How does a protein grip a surface where greasy and charged side chains lie side by side? That is the problem posed by this site on a Rieske domain-containing protein from Alcanivoracaceae. Covering nonpolar groups is generally favorable, but any charge or backbone group stripped of water needs a new partner.

The target sequence: MTRGAFLFQRLLRLDQLHDGLKARFRLGRHELLLVCVGTEVFILDARCPHAGADLGRGSLSGYQLRCPGHGQTFDVRAGGRAGQPARYPVVYDGQWLGVEL

The starting binder, a nanobody: QVQLVESGGGLVQPGGSLRLSCVASGFNFSIYTNASVGWFRQAPGKEREGLSLIRLDSSGRTSYSDSVKGRFTISRDNAKNTVYLQMNSLKPEDTAVYYCVALRLGPRPLTMYWGQGTQVTVSS

In silico complex, binder last:
Amino acid sequence: MTRGAFLFQRLLRLDQLHDGLKARFRLGRHELLLVCVGTEVFILDARCPHAGADLGRGSLSGYQLRCPGHGQTFDVRAGGRAGQPARYPVVYDGQWLGVEL
Amino acid sequence: QVQLVESGGGLVQPGGSLRLSCVASGFNFSIYTNASVGWFRQAPGKEREGLSLIRLDSSGRTSYSDSVKGRFTISRDNAKNTVYLQMNSLKPEDTAVYYCVALRLGPRPLTMYWGQGTQVTVSS
């Protein structure tokens, strides 16, 4: 890793987080899906790794995110593994939750 | 099993002060420094509002919402695993349940832990 500084990008305020939240964001070429399951927060690539369907249009049940394209489900805890949506580390600064890109 | 226990709430007149405490267990402030602890509140019929956070790393950086900046002060005592909220110049609109919140980062996703809350009532 040769990058010393990424820019913090605000997505939403920490007080907007709640169980079941599923929110889609676009930051330049990055399309992100934020998912809350209970007290845990995940940020994933919004595009299904199989055929590029918009996971933001899918359904969320527990940790299982259902792709609208082929109906395949992904466990959001497995994000970043081969065959799974890419994972973005979740960060915060002040009262804001976001990513460093 | 992280637990957060708030205390120090109660009834106070407008213009008065209160000091809230939050004692954490299952979570060592002196060792696990990739985290923040702070305070949220929720008044009846309103959305939750984040008030203040203090980072547990060496920076000790604090943040405040505009609604409380200048009136409320967050501090910590790592040896006691405790975070405090000093609330001065209290107003009736500060009436709410106040929750201690911990935000932890690690190899796992961001996790938010909540206390059970303590009631603060500001009325004449």

All structures and binding outcomes here are computed predictions, not measurements. Numbering runs sequentially along each chain and follows no antibody convention.

At the start, the binder's third binding loop, CDR3, makes backbone hydrogen bonds to target Thr39 and Val41 and lays three leucines against target Tyr92. Its CDR1 also meets that tyrosine, its CDR2 reaches target Asp93, and its framework covers target Leu14 and Asp15 in a helix. Every swap is in the binder, and each variant is built on the best design so far and compared with it.

Q: What happens with Arg61→Asn in CDR2 and Leu105→Phe in CDR3?

A: The variant scores far below the start and cannot be placed reliably on the target. Binder Arg61 normally forms a salt bridge with target Asp93, while binder Leu105 rests on target Tyr92. Neutral asparagine cannot keep the bridge, and a rigid ring may fit poorly, so either swap could be responsible.

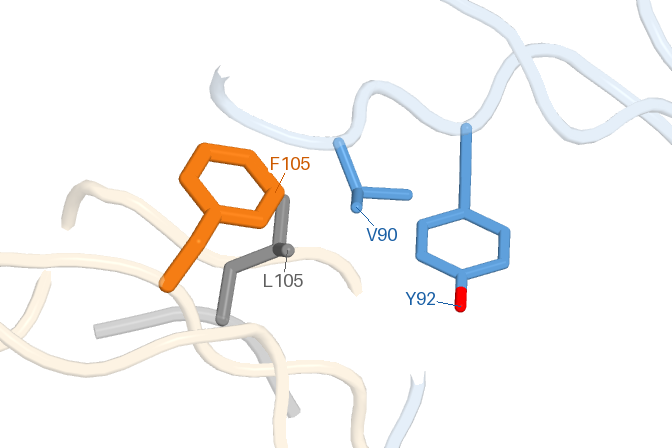
Leu105→Phe beside target Val90 and Tyr92, with the old side chain gray, the new one orange and target residues blue. Throughout, dashed lines are the polar contacts of just the one model drawn; the description keeps to bonds found in a majority of the models.

Q: Suppose Arg61→Asn comes with Ala35→Trp in CDR1?

A: The modelled interface deteriorates sharply, leaving no dependable pose. Binder Ala35 only grazes target Tyr92, and tryptophan may lack room there. The charge removed at binder position 61 is a suspect common to both variants, though neither isolates it.

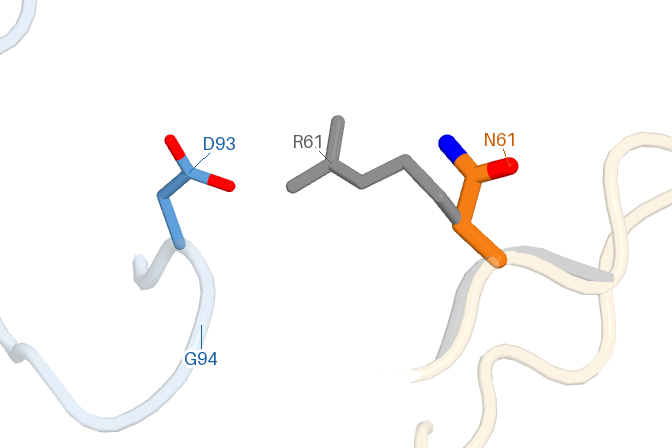
Arg61→Asn, laid onto the earlier design's pose, near target Asp93 and Gly94.

Q: How does Thr111→Asn in CDR3 fare alone?

A: It scores far below the start, and its placement is uncertain. Binder Thr111 leans on target Thr39, between two residues that hydrogen-bond to the target's backbone. That lone contact hardly explains the drop; perhaps asparagine supports the extended backbone less well than threonine.

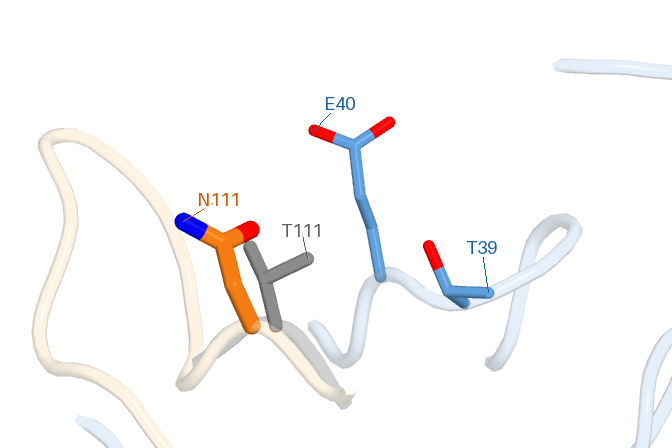
Thr111→Asn, overlaid on the earlier pose, with target Thr39 and Glu40.

Q: What about Arg61→Gly together with Leu110→Arg in CDR3?

A: This pair scores far below the start, with no settled binding mode. Binder Leu110 ordinarily pairs its backbone with target Val41 and nestles against target Val41, Val90 and Tyr92. A charge probably suits that nonpolar patch badly, but glycine also gives up the bridge to target Asp93.

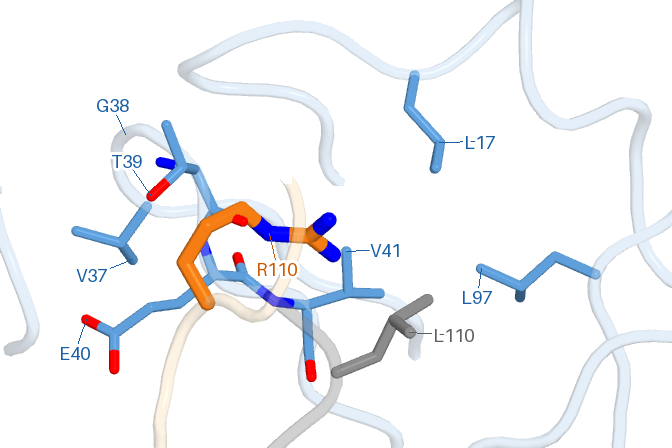
Leu110→Arg, set onto the earlier pose, near target Leu17, Thr39, Glu40, Val41 and Leu97.

Q: And Leu110→Tyr by itself?

A: The modelled interface deteriorates greatly, and no trustworthy complex emerges. This time the loss belongs to one position. Tyrosine is longer, flatter and more polar than leucine, and presumably cannot fit against target Val41, Val90 and Tyr92 while the backbones stay paired.

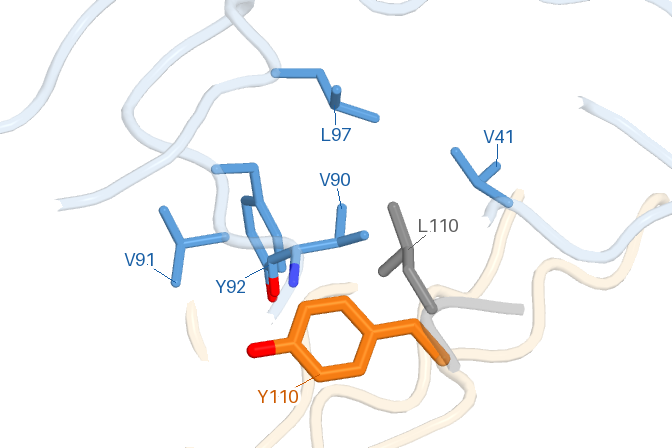
Leu110→Tyr, overlaid on the earlier pose, among target Val41, Val90, Tyr92 and Leu97.

Q: Where does Arg55→Met in CDR2, combined with Leu110→Arg, land?

A: It scores far below the start, again without a reliable pose. Binder Arg55 merely brushes target Tyr92, whereas binder Leu110 is closely engaged. The arginine at 110 is therefore the likelier cause, although the swaps are not separated.

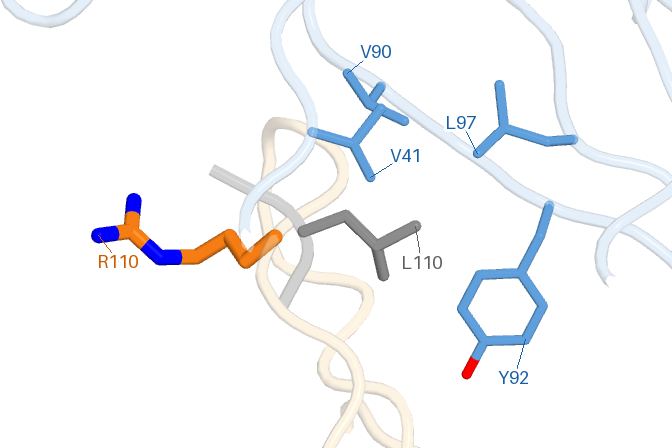
Leu110→Arg, laid onto the earlier pose, with target Val41, Val90, Tyr92 and Leu97.

Q: What does Ala35→Gly do?

A: The modelled interface holds about level, so the start remains the best design so far. A faint contact with target Tyr92 gives way to a hydrogen bond from the glycine backbone to that residue. Added flexibility may offset whatever the bond contributes.

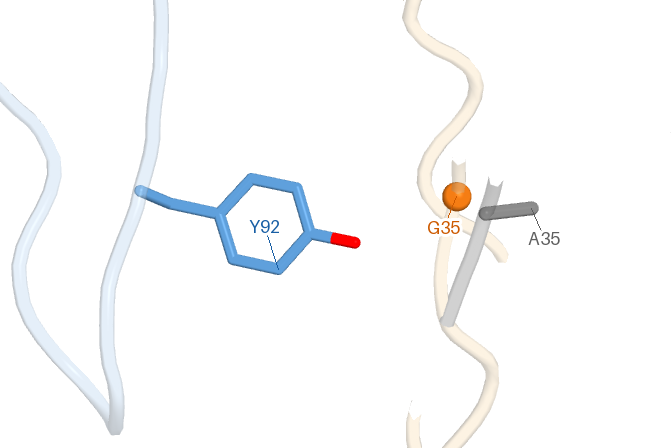
Ala35→Gly next to target Tyr92.

Q: Take the CDR3 neighbors Pro109→Leu and Leu110→Val. What follows?

A: The modelled interface deteriorates severely, and the binder finds no clear seat. In the start, binder Pro109 lies against target Glu40 and Phe42. Replacing it frees the backbone, while valine shortens the reach toward target Val41 and Tyr92, and either change could matter.

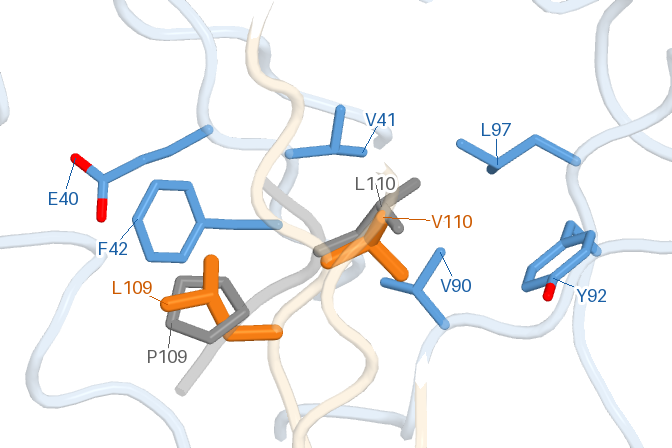
Pro109→Leu and Leu110→Val with target Glu40, Val41, Phe42, Val90 and Tyr92.

Q: How do Gly106→Arg and Pro109→Ala, both in CDR3, compare with the start?

A: They score far above it, and both are carried forward. Binder position 106 has no lasting target contact before or after. Binder Ala109 keeps proline's contact with target Phe42 but loses target Glu40, and binder Thr111 leaves target Thr39. These contacts do not explain the gain. The loop may adopt its bound shape more easily, but neither swap can claim the credit alone.

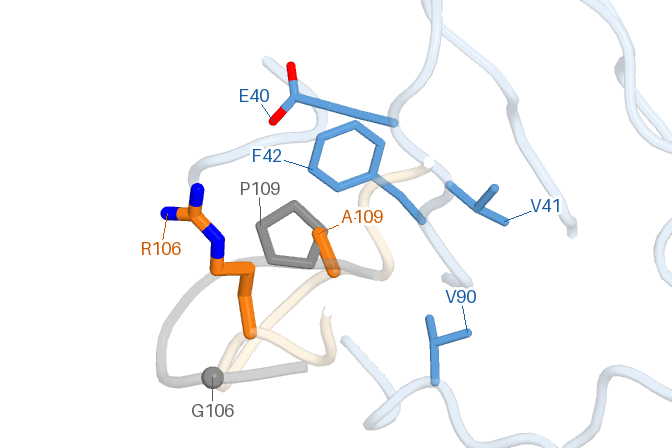
Gly106→Arg and Pro109→Ala with target Glu40, Val41, Phe42 and Val90.

Q: On this background, what comes of Arg108→Gln and Met112→Gly in CDR3?

A: The variant scores far below the best design so far and lacks a dependable pose. Binder Arg108 presses against target Arg87, a meeting of like charges that glutamine would remove. Binder Met112 covers target Leu17 and hydrogen-bonds through its backbone to target Thr39. Glycine may loosen that anchor, though the pair leaves the cause open.

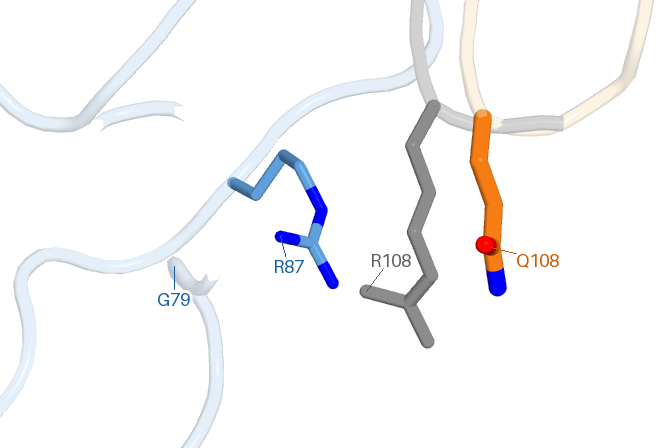
Arg108→Gln, set onto the earlier pose, near target Gly79 and Arg87.

Q: What if two leucines become tyrosines, Leu53→Tyr in CDR2 and Leu103→Tyr in CDR3?

A: The modelled interface deteriorates sharply. Binder Tyr53 presses on target Leu14, Gly94 and Gln95, which leucine only skims. Binder Tyr103 keeps the contacts with target Leu14 and Tyr92 and adds a backbone hydrogen bond to the latter. Elsewhere, contacts form with target Asp15 and Thr39, but binder Ser63 loses its hydrogen bond to target Gln95. The larger rings may be touching more while fitting less comfortably.

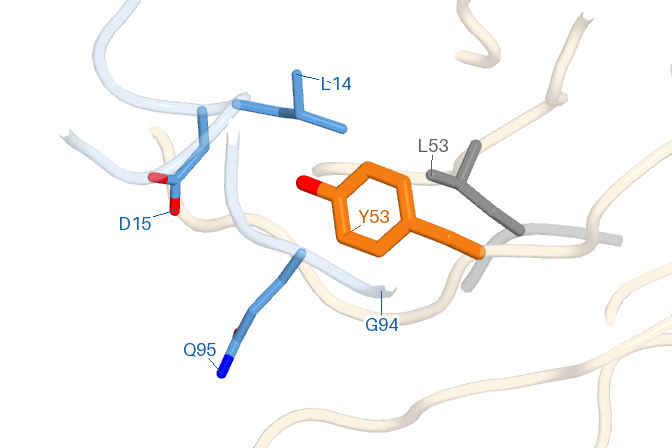
Leu53→Tyr beside target Leu14, Asp15, Gly94 and Gln95.

Q: And if two become glycines, Leu103→Gly and Leu105→Gly?

A: That variant scores far below the best design so far, with no credible placement. Both leucines lie against target Tyr92, and binder Leu103 also meets target Leu14. Glycine removes this nonpolar cover and slackens the loop, and both effects plausibly contribute.

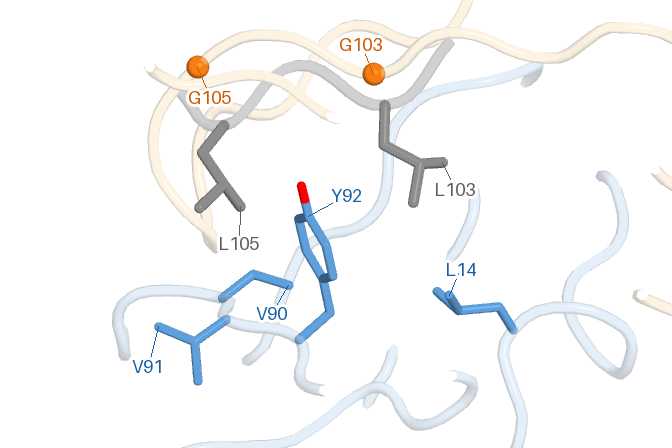
Leu103→Gly and Leu105→Gly, overlaid on the earlier pose, with target Leu14, Val90, Val91 and Tyr92.

Q: What results from Arg108→Gly with Ala109→Pro?

A: The modelled interface is essentially unchanged, and the pair is not kept. Binder Gly108 scarcely reaches target Arg87, ending the close approach of positive charges, while binder Pro109 regains target Glu40 alongside Phe42. Both swaps could be neutral, or their effects could cancel.

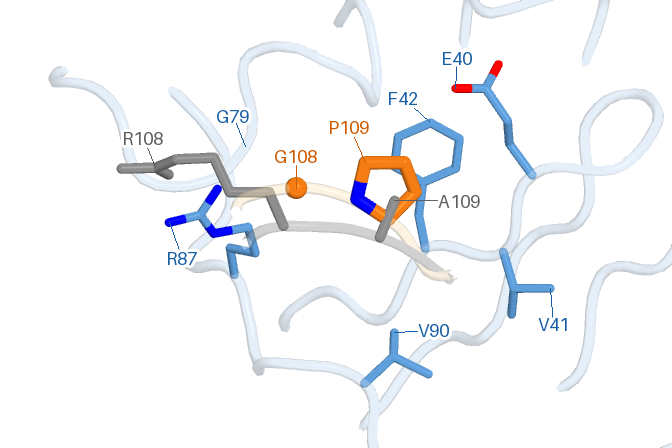
Arg108→Gly and Ala109→Pro with target Glu40, Phe42, Arg87 and Val90.

Q: How does Arg108→Gly behave alone?

A: It scores above the best design so far and is carried forward. In place of arginine's close contact with target Arg87, glycine lightly touches target Val41, Phe42, Arg87 and Val90. Relief of charge repulsion is a reasonable inference. The previous variant differs only at binder position 109, which suggests that proline suits this loop less well than alanine despite its extra contact.

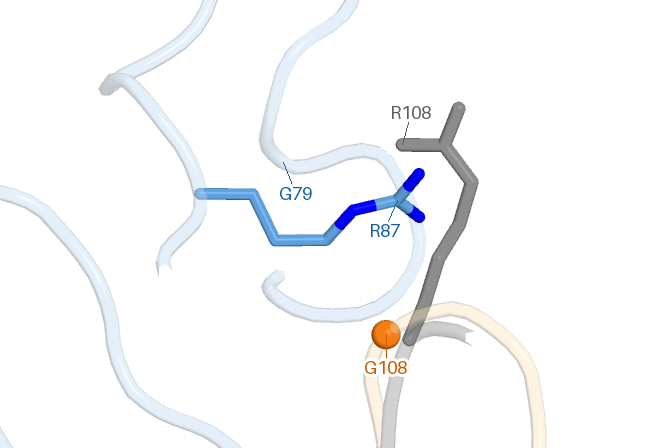
Arg108→Gly near target Gly79 and Arg87.

Q: What do Pro107→Gly and Ala109→Lys in CDR3 bring?

A: The modelled interface improves, and both swaps are kept. Binder Gly107 hydrogen-bonds through its backbone to target Arg87, which proline only grazes. Binder Lys109 retains the contact with target Phe42 and lies along target Glu40, forming a salt bridge with it. Binder Gly108 now pairs backbones with target Val90 and binder Leu105 reaches that valine, although binder Met112 leaves target Leu17. Flexibility and matched charge may both help, in unknown shares.

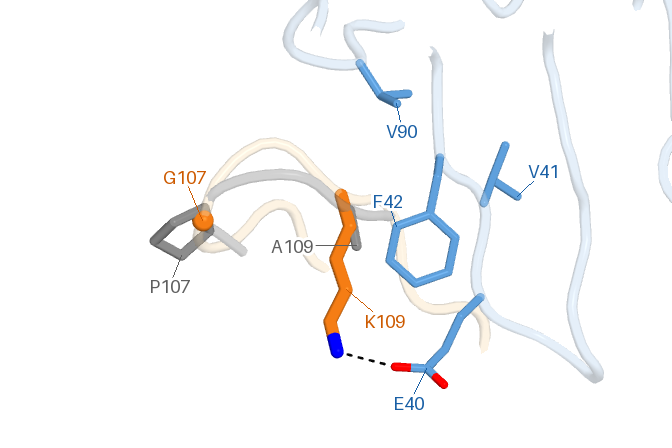
Pro107→Gly and Ala109→Lys with target Glu40, Val41, Phe42 and Val90.

Q: In this loop, what is the effect of Leu110→Val?

A: The variant scores far below the best design so far. Valine keeps the backbone bond to target Val41, but of leucine's packing partners, target Val41, Val90 and Tyr92, only Val90 remains. Binder Leu105 also comes away from target Val90 and Tyr92. Leucine's extra reach apparently supports the whole nonpolar cluster.

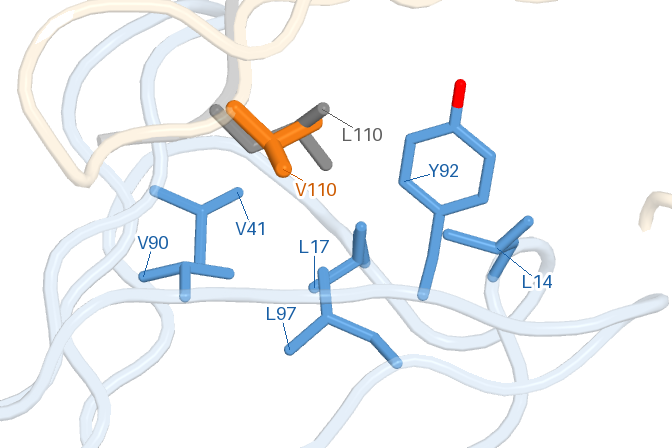
Leu110→Val among target Leu14, Leu17, Val41, Val90, Tyr92 and Leu97.

Q: What happens on reversing a charge with Arg55→Glu?

A: The variant scores about level with the best design so far and is not kept. Arginine's glancing contact with target Tyr92 disappears, and glutamate finds no regular partner. Charge here seems to matter little.

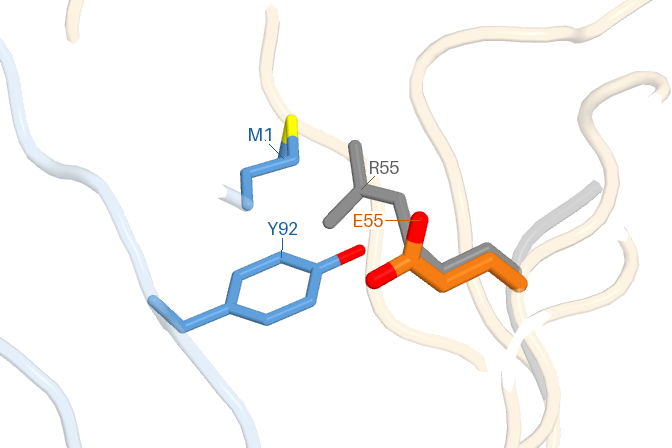
Arg55→Glu with target Met1 and Tyr92.

Q: What about a small, neutral side chain, Arg55→Thr?

A: The modelled interface stays much the same, so arginine remains. Threonine also gives up the faint touch on target Tyr92 and makes no persistent contact, consistent with a position at the rim.

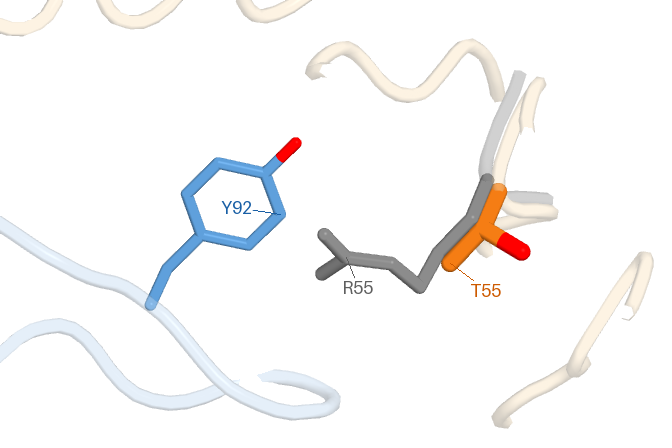
Arg55→Thr with target Met1 and Tyr92.

The best design overall carries Gly106→Arg, Pro107→Gly, Arg108→Gly and Pro109→Lys. It scores far above the start, and its interface is predicted with confidence.

Its sequence: QVQLVESGGGLVQPGGSLRLSCVASGFNFSIYTNASVGWFRQAPGKEREGLSLIRLDSSGRTSYSDSVKGRFTISRDNAKNTVYLQMNSLKPEDTAVYYCVALRLRGGKLTMYWGQGTQVTVSS

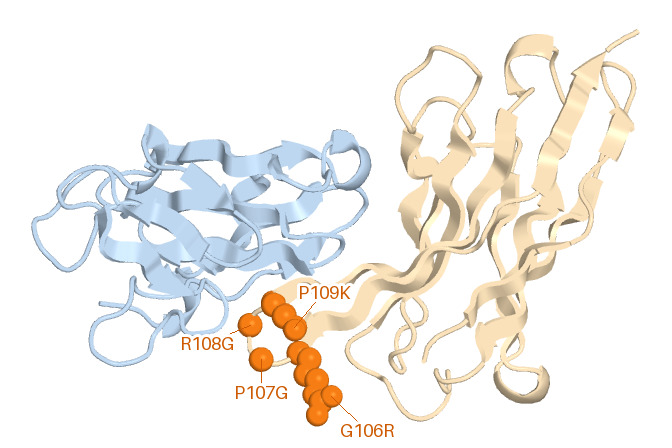
The final complex, with the target pale blue, the binder pale orange and side chains that differ from the start as orange spheres.

So what does this target want? The predictions favor nonpolar cover around target Tyr92 from binder Leu103, Leu105 and Leu110, with binder Ser36 hydrogen-bonding to the same tyrosine. The evidence is firmest for Leu110, where both tyrosine and valine alone score far below leucine. They also favor a pliable CDR3 whose backbone can meet the target's: binder Gly108 with target Val90, binder Leu110 with target Val41, and binder Met112 with target Thr39.

Around this core, the favored design sets binder Lys109 against target Glu40 and binder Arg61 against target Asp93, though neither bridge is tested alone. Binder framework residues Phe40 and Gly50 hold the target's helix, and binder Ser63 meets target Gly94 and Gln95. Binder position 55 tolerates varied chemistry. The predictions argue against a positive side chain facing target Arg87, proline at binder position 109, paired tyrosines at binder positions 53 and 103, and stripping away the leucines around target Tyr92.